Interviewer: The target is a bacteriocin immunity protein from Streptococcus cuniculipharyngis: MCLTIDKEDKLMTEQENIRQVLADPKVQAKPKLSQLFSVALTRLDTEQASQVMPSLMYDISLYLTLNHYTAPKSVLDFAQTYQKTYHQARGIGSALRMLAQSLTSLK

The starting binder is a nanobody of 117 residues: QVQLQESGGGLVQAGGSLRLSCKASGITLRTNNVTWYRQAPGKERELVALITTGGTIFTVDSVKGRFTISRDNVQNTVYLEMNNLKPEDTAVYYCNAFDLRTREDYWGQGTQVTVSS

Predicted starting complex, target first:
């Protein structure tokens, strides 16, 4: 038996990534943001990620639109991680596309 | 009418313990996410711990291992057990109940916790 079986080769689950966002002190200081992620965490107890994550991504996009595309880095990283997998094609989805362009232009 | 009543705050010496209660009337906490926040003077309100309707728990790193959130659906109450208290835990503690169906939330009035050195 080589170490390949014991090596961490799985992606973090949606729940684990949500918990990482909730661990950000800047998110903790903003009840509206922490509520978005805690609601998603609750729904994932009983629903599939394919049902929950598009709603969460929509809510993040709306938050960004209403807040001048400003959010804690953990929220932006989360959105970028899931943009392609759980993409919302309509309206608010362009906020996530603009976010991706913004993060790229920073470097 | 919906009311959340925090209780159990007070003055305690560093290293001491307190148990906060958030008792609800007019709603059933079983169907709500319940979150404890705190706000120290001159600081922003910050998340401390939450418990989902399914019993999933999140606790912030600064209080992990010292604070425990729990739910008692029979008494319609959520608790925050605080052990090994430190002066930096001094704050007003608020409970928040978020109803996943209506997407409305409710706040308690807060209970003061003061930890003396």
């Amino acid at each position: 038996m080589c170490l390949t079986i014991d090596k961490e080769d799985k992606l973090m689950t949606e729940q684990e990534n949500i918990r990482q966002v909730l661990a950000d002190p800047k998110v903790q200081a903003k009840p509206k943001l922490s509520q978005l992620f805690s609601v998603a965490l609750t729904r994932l107890d009983t629903e599939q990620a394919s049902q929950v994550m598009p709603s969460l991504m929509y809510d993040i996009s709306l938050y960004l639109t209403l807040n001048h595309y400003t959010a804690p880095k953990s929220v932006l990283d989360f959105a970028q991680t899931y943009q392609k997998t759980y993409h919302q094609a309509r309206g608010i989805g362009s906020a996530l596309r603009m976010l991706a362009q913004s993060l790229t232009s920073l470097k | 009418q919906v009311q959340l009543q925090e209780s159990g705050g007070g003055l305690v010496q560093a290293g001491g313990s307190l148990r906060l209660s958030c008792k609800a009337s007019g709603i059933t906490l079983r169907t709500n996410n319940v979150t404890w926040y705190r706000q120290a003077p001159g600081k922003e309100r910050e998340l401390v711990a939450l418990i989902t309707t399914g019993g999933t728990i999140f606790t912030v790193d600064s209080v992990k291992g010292r604070f425990t959130i729990s739910r008692d659906n029979v008494q319609n109450t959520v608790y925050l057990e605080m052990n090994n208290l430190k002066p930096e835990d001094t704050a007003v503690y608020y409970c928040n109940a978020f109803d996943l169906r209506t997407r409305e939330d409710y706040w308690g009035q807060g209970t003061q916790v003061t930890v003396s050195s």

Where do they meet?

Designer: On a helical surface of the target, from Arg19 to Thr46. The binder's framework lies against target Gln28, Pro31 and Ser34, its CDR2 reaches from Arg19 across to Asp45, and CDR1 and CDR3 cover Gln35, Ser38, Val39 and Thr42. Numbering is sequential along each chain, with no antibody scheme. All structures and outcomes here are computed rather than measured, with each effect drawn from a comparison of predicted interfaces.

Interviewer: Call the best design so far the template. What does I57T+D105W do to the starting one?

Designer: It gives a large predicted gain and becomes the template. In CDR3, Asp105 hydrogen-bonds to target Gln35, whereas tryptophan rests against both Gln35 and Val39. CDR2 position 57 keeps its backbone hydrogen bond to target Arg19. Elsewhere, binder Gly54 gains a backbone bond to target Asp45, and some framework contacts shift. The broad ring plausibly helps by covering nonpolar surface, though this pair cannot separate the two mutations.

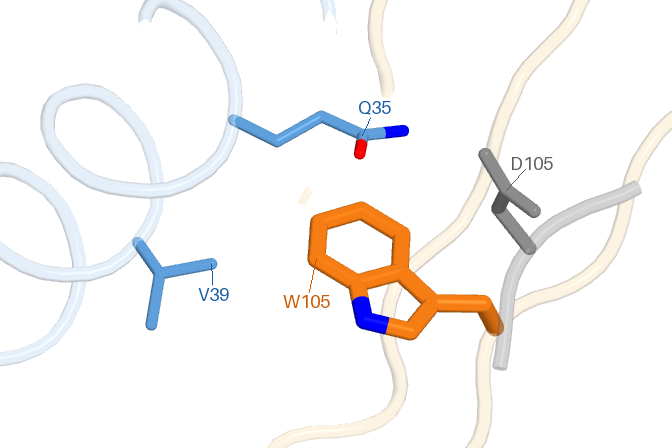
D105W beside target Gln35 and Val39, with the old side chain gray, the new one orange and target residues blue. Throughout, dashed lines are the polar contacts of just the one model drawn; a bond that most other predictions lack is treated as absent in the text.

Interviewer: What about W105V?

Designer: That is predicted to be severely damaging. Where tryptophan spans target Gln35 and Val39, the valine candidate has no reliable placement on the target. Nonpolar character alone seems insufficient at this position, and the ring's reach probably matters. Trp105 stays.

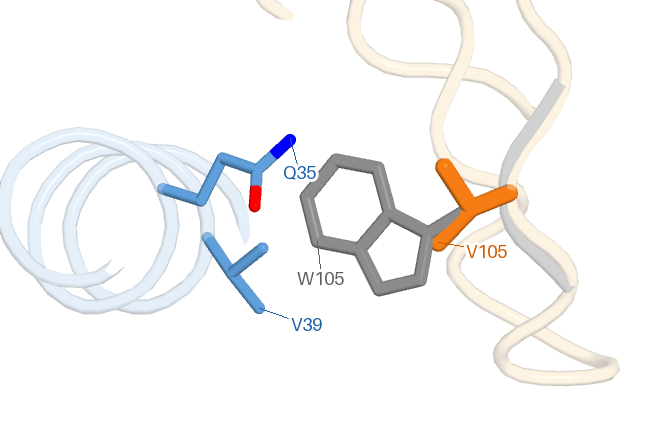
W105V laid onto the earlier design's pose, with target Gln35 and Val39.

Interviewer: How does T53K fare in CDR2?

Designer: It comes out ahead in the prediction and is carried forward. Threonine touches target Thr42, while lysine also reaches Thr46 and hydrogen-bonds to it. Binder Leu100 loses its contact with target Thr42. A longer, positive side chain may suit this polar edge, which includes the target's acidic Asp45.

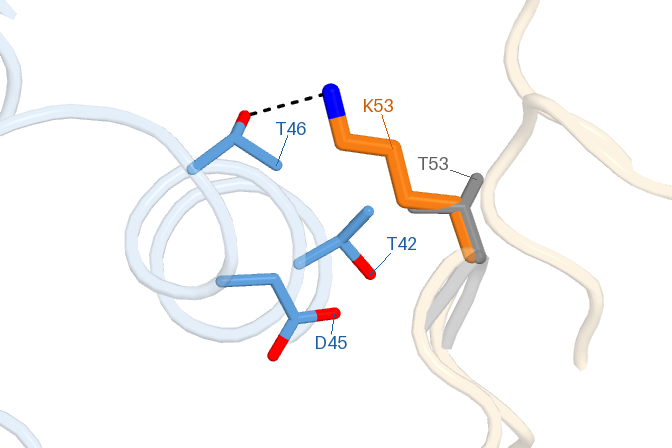
T53K with target Thr42, Asp45 and Thr46.

Interviewer: And N33L, in CDR1?

Designer: Predicted affinity increases, so Leu33 joins the template. Asparagine hydrogen-bonds to target Thr42 and the backbone of Ser38. Leucine gives up those bonds but still touches both residues and adds Val39, suggesting that a fitted nonpolar group is worth more here. Binder Leu100 also regains target Thr42, and binder Lys53 gains a backbone bond to that residue and contact with target Asp45. Binder Arg103 no longer sits near the similarly charged target Arg43.

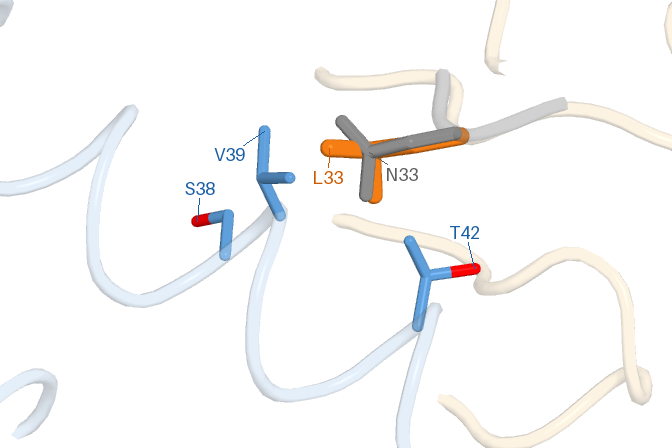
N33L with target Ser38, Val39 and Thr42.

Interviewer: What happens with L33T+L100Q?

Designer: A large predicted loss, so the template stands. Binder Thr33 hydrogen-bonds to target Thr42 but no longer reaches Val39. In CDR3, Gln100 makes no lasting contact, where leucine leans on target Thr42. Both mutations replace nonpolar packing with polar groups, a likely cost, though their shares are unknown.

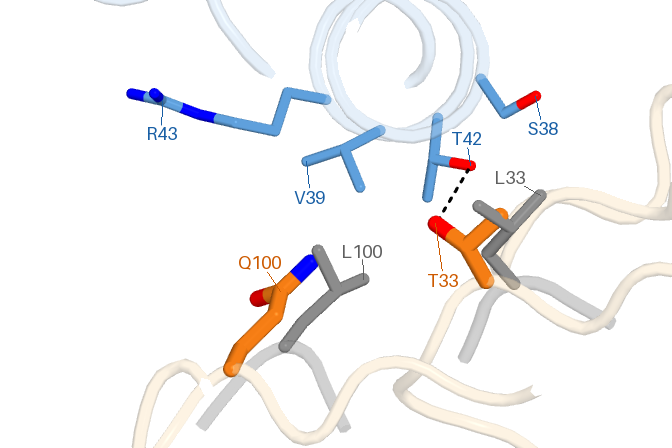
L33T+L100Q with target Ser38, Val39, Thr42 and Arg43.

Interviewer: What does L50R do?

Designer: Predicted affinity decreases sharply. Leu50, in CDR2, sits against target Ser38, and with arginine the prediction finds no dependable arrangement of the complex. My inference is that a long, charged side chain is hard to accommodate in the middle of the interface.

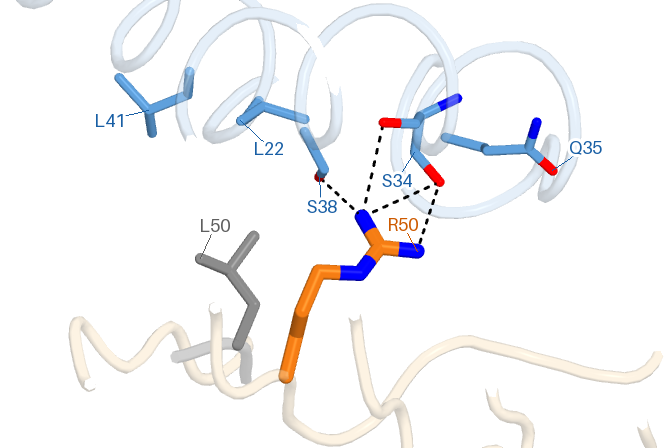
L50R with target Leu22, Ser34, Gln35, Ser38 and Leu41.

Interviewer: How about G54R+L100F?

Designer: The pair is predicted to be tolerated, with no advantage, and is not kept. Binder Arg54 retains glycine's backbone bond to target Asp45 and adds packing against Asp45 and Thr46. Binder Phe100 extends leucine's contact with target Thr42 to Val39 and Arg43. However, binder Thr52 loses target Leu41, and binder Lys53 loses its backbone bond and its contact with target Asp45, so the changes may cancel.

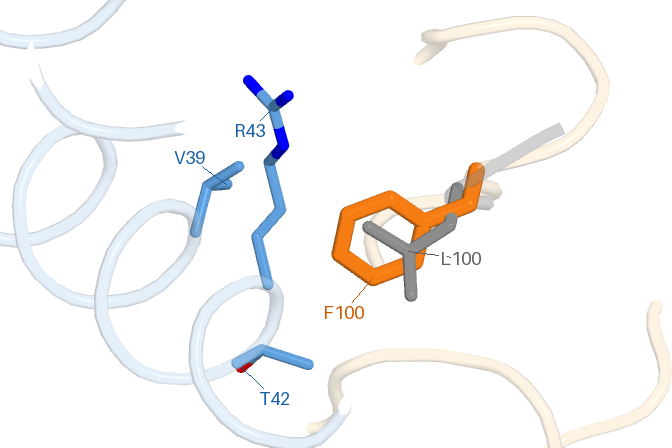
L100F with target Val39, Thr42 and Arg43.

Interviewer: And L50V+T52H, both in CDR2?

Designer: That candidate comes out far behind in the prediction. In the template, Leu50 meets target Ser38, while Thr52 lies against target Leu41 and Thr42 and hydrogen-bonds to Asp45. The new complex is too uncertain for its contacts to be read. Valine could leave a gap, histidine could crowd the helix, or both.

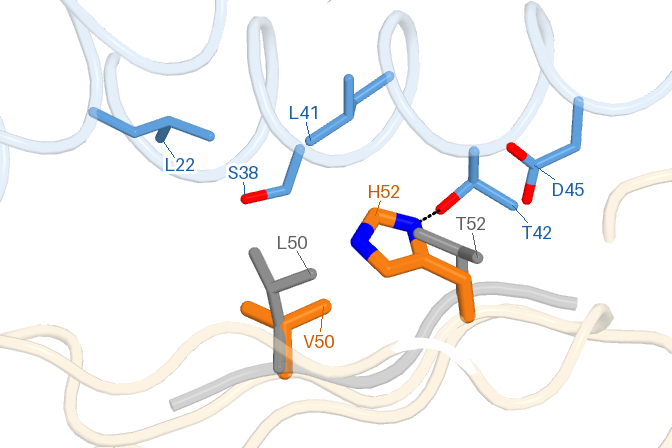
L50V+T52H with target Leu22, Ser38, Leu41, Thr42 and Asp45.

Interviewer: What is the result of L33F+F58V?

Designer: It is predicted to be highly damaging. The template's Leu33 covers target Ser38, Val39 and Thr42, and its CDR2 residue Phe58 covers target Leu22 and Ala23. With the first enlarged and the second shrunk, the binder has no trustworthy modelled position. This candidate alone cannot show which mutation is responsible.

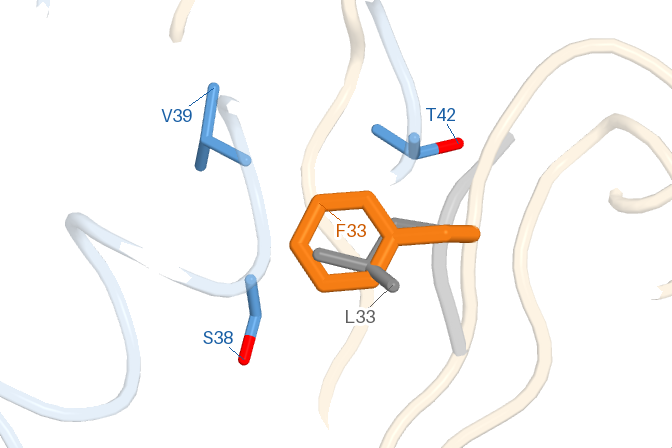
L33F with target Ser38, Val39 and Thr42.

Interviewer: What about F58I?

Designer: Predicted affinity is about unchanged, and Phe58 stays. Isoleucine keeps target Leu22 and trades Ala23 for Leu41, while binder Leu50 loses touch with target Ser38. This hydrophobic patch apparently accepts a sizeable nonpolar side chain without needing a ring.

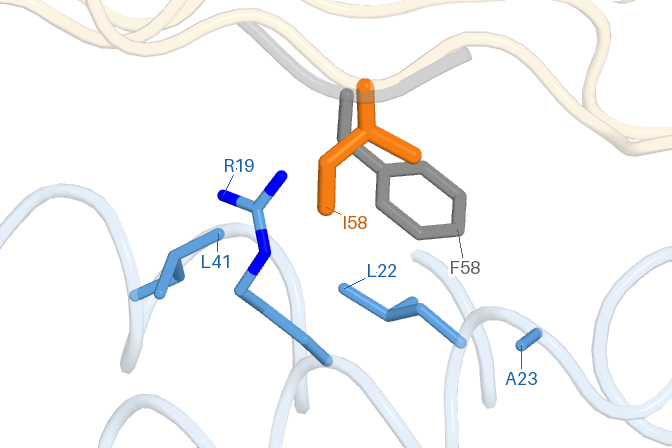
F58I with target Arg19, Leu22, Ala23 and Leu41.

Interviewer: How does G54S compare?

Designer: It comes out level in the prediction, so the template keeps glycine. Serine preserves the backbone bond to target Asp45 and adds a side-chain hydrogen bond and packing there. Polar groups must give up water to pair with each other, which may explain why the extra bond brings no net benefit.

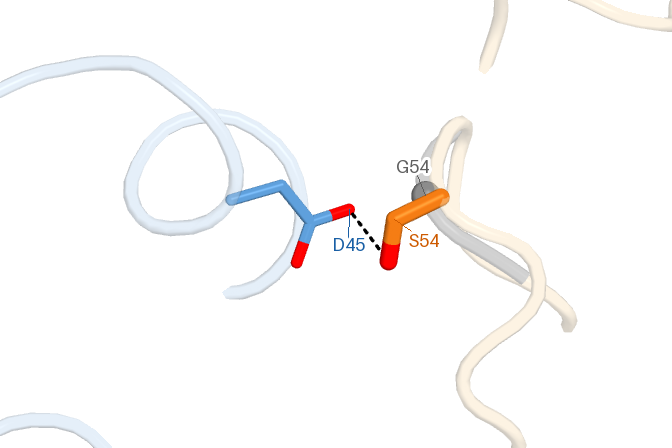
G54S with target Asp45.

Interviewer: And L33M?

Designer: A predicted loss. Methionine touches target Ser38, Val39 and Thr42 just as leucine does, so the contacts do not explain it. Perhaps its flexible, unbranched chain fits this surface less snugly.

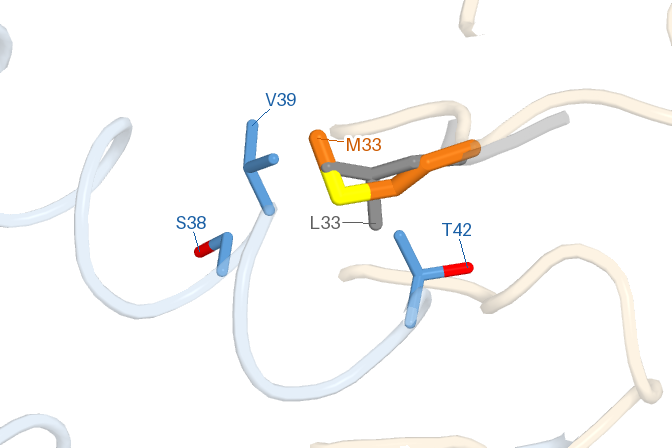
L33M with target Ser38, Val39 and Thr42.

Interviewer: What does L33F do on its own?

Designer: Predicted affinity decreases steeply. The ring meets the same target residues as leucine, while binder Lys53 loses target Asp45 and binder Arg103 comes near target Arg43. I suspect the ring is too bulky or rigid for this spot. This mutation could account for much of the loss with L33F+F58V, although the effect of F58V remains unknown.

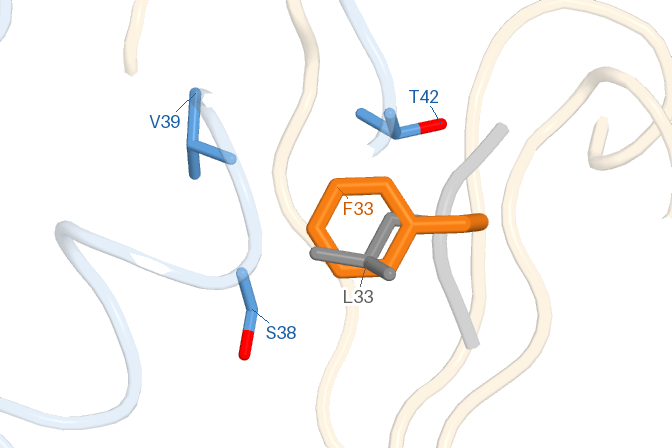
L33F with target Ser38, Val39 and Thr42.

Interviewer: How does L100I fare?

Designer: It is predicted to be tolerated, without displacing the template. Leucine's contact with target Thr42 disappears, and isoleucine only grazes target Arg43, so that packing seems dispensable. Binder Arg103 approaches target Arg43 here too, which suggests that this pairing of like charges is not enough to cause a loss.

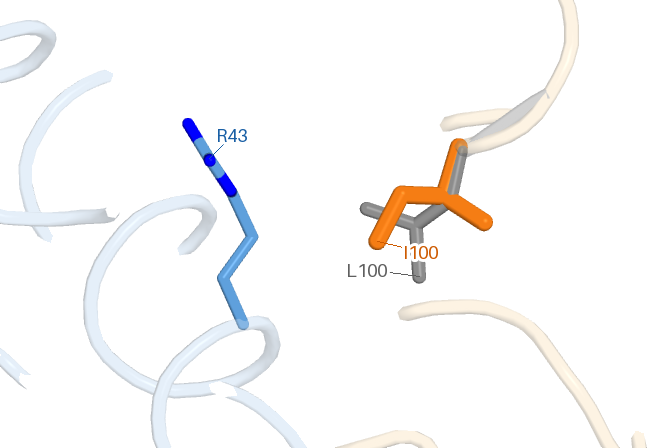
L100I near target Arg43, with the old binder laid onto the new pose.

Interviewer: What about K53R?

Designer: There is no appreciable predicted change, and Lys53 remains. Arginine keeps the backbone bond to target Thr42 but loses lysine's packing against Asp45 and Thr46, along with the hydrogen bond to Thr46. Those particular contacts therefore look optional. The length or positive charge that both residues share may matter more.

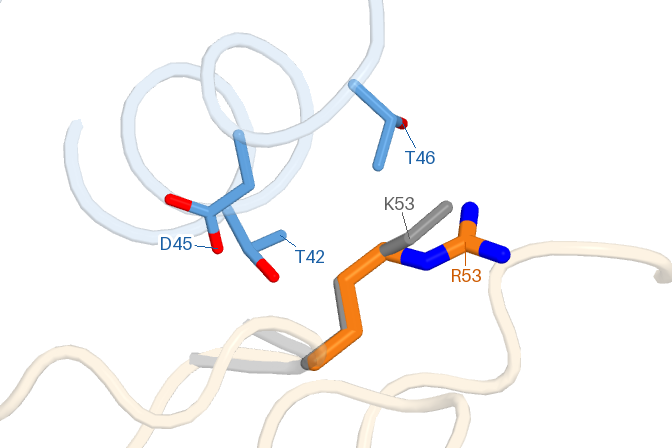
K53R with target Thr42, Asp45 and Thr46.

Interviewer: And L33V+F58D?

Designer: The predicted loss is large. Binder Val33 keeps leucine's partners on the target. Binder Asp58 forms a salt bridge with target Arg19 but abandons Leu22 and Ala23, and binder Leu50 loses target Ser38. Putting a charge beside the hydrophobic patch is a plausible cause. Yet position 33 is sensitive even when its partners stay the same, so valine may contribute too.

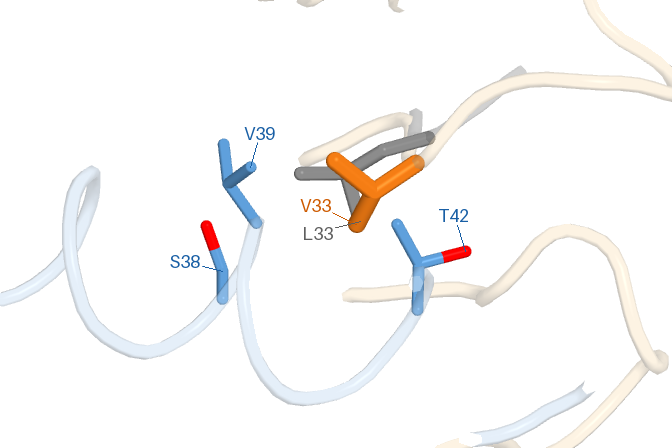
L33V with target Ser38, Val39 and Thr42.

Interviewer: What happens with T52Y?

Designer: It comes out behind in the prediction. Tyrosine still touches target Leu41 and Thr42 and gains a hydrogen bond to Arg19, but it only rests against Asp45, to which threonine hydrogen-bonds. Binder Lys53 and Gly54 also lose their backbone bonds to the target. The larger side chain probably props CDR2 away from the helix.

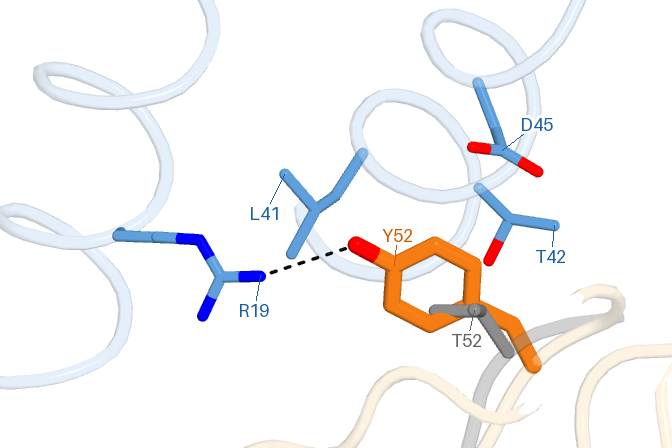
T52Y with target Arg19, Leu41, Thr42 and Asp45, with the old binder laid onto the new pose.

Interviewer: Which design is best overall?

Designer: The one carrying N33L+T53K+I57T+D105W. It comes out far ahead of the start in the prediction, with a confidently modelled interface.

Its sequence is: QVQLQESGGGLVQAGGSLRLSCKASGITLRTNLVTWYRQAPGKERELVALITKGGTTFTVDSVKGRFTISRDNVQNTVYLEMNNLKPEDTAVYYCNAFDLRTREWYWGQGTQVTVSS

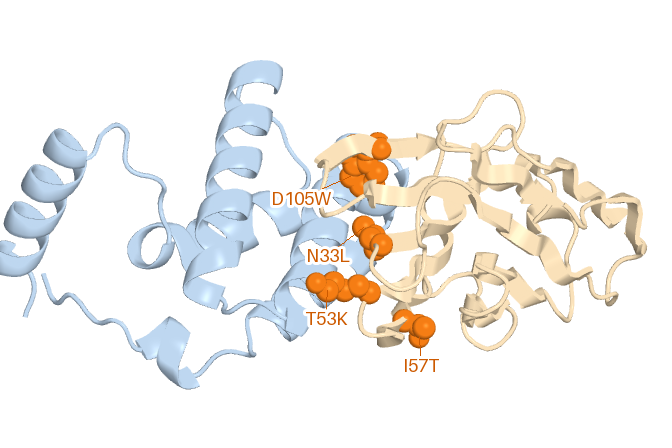
The whole final complex, with the target pale blue, the binder pale orange and side chains that differ from the start as orange spheres.

Interviewer: So what does this target want from a binder?

Designer: The predictions favor well-fitted nonpolar cover over target Gln35, Ser38, Val39 and Thr42, supplied by tryptophan at binder position 105 and leucine at 33. In CDR2, they favor keeping leucine at 50 and a small, hydrogen-bonding threonine at 52, with the loop's backbone close to target Thr42 and Asp45. Binder position 53 suits lysine or arginine, and 58 suits phenylalanine or isoleucine against target Leu22. Framework Tyr37 and Leu47 hold the other end of the site, though no candidate tests them.

Binder positions 54 and 100 allow some variety, but extra contacts there bring no predicted gain. The single mutations to avoid are valine at 105, methionine or especially phenylalanine at 33, arginine at 50 and tyrosine at 52. Polar replacements at 58 and 100 are suspect too, though that evidence comes only from paired mutations. Across this site, the predictions favor side chains of suitable size and shape over ones that simply add contacts.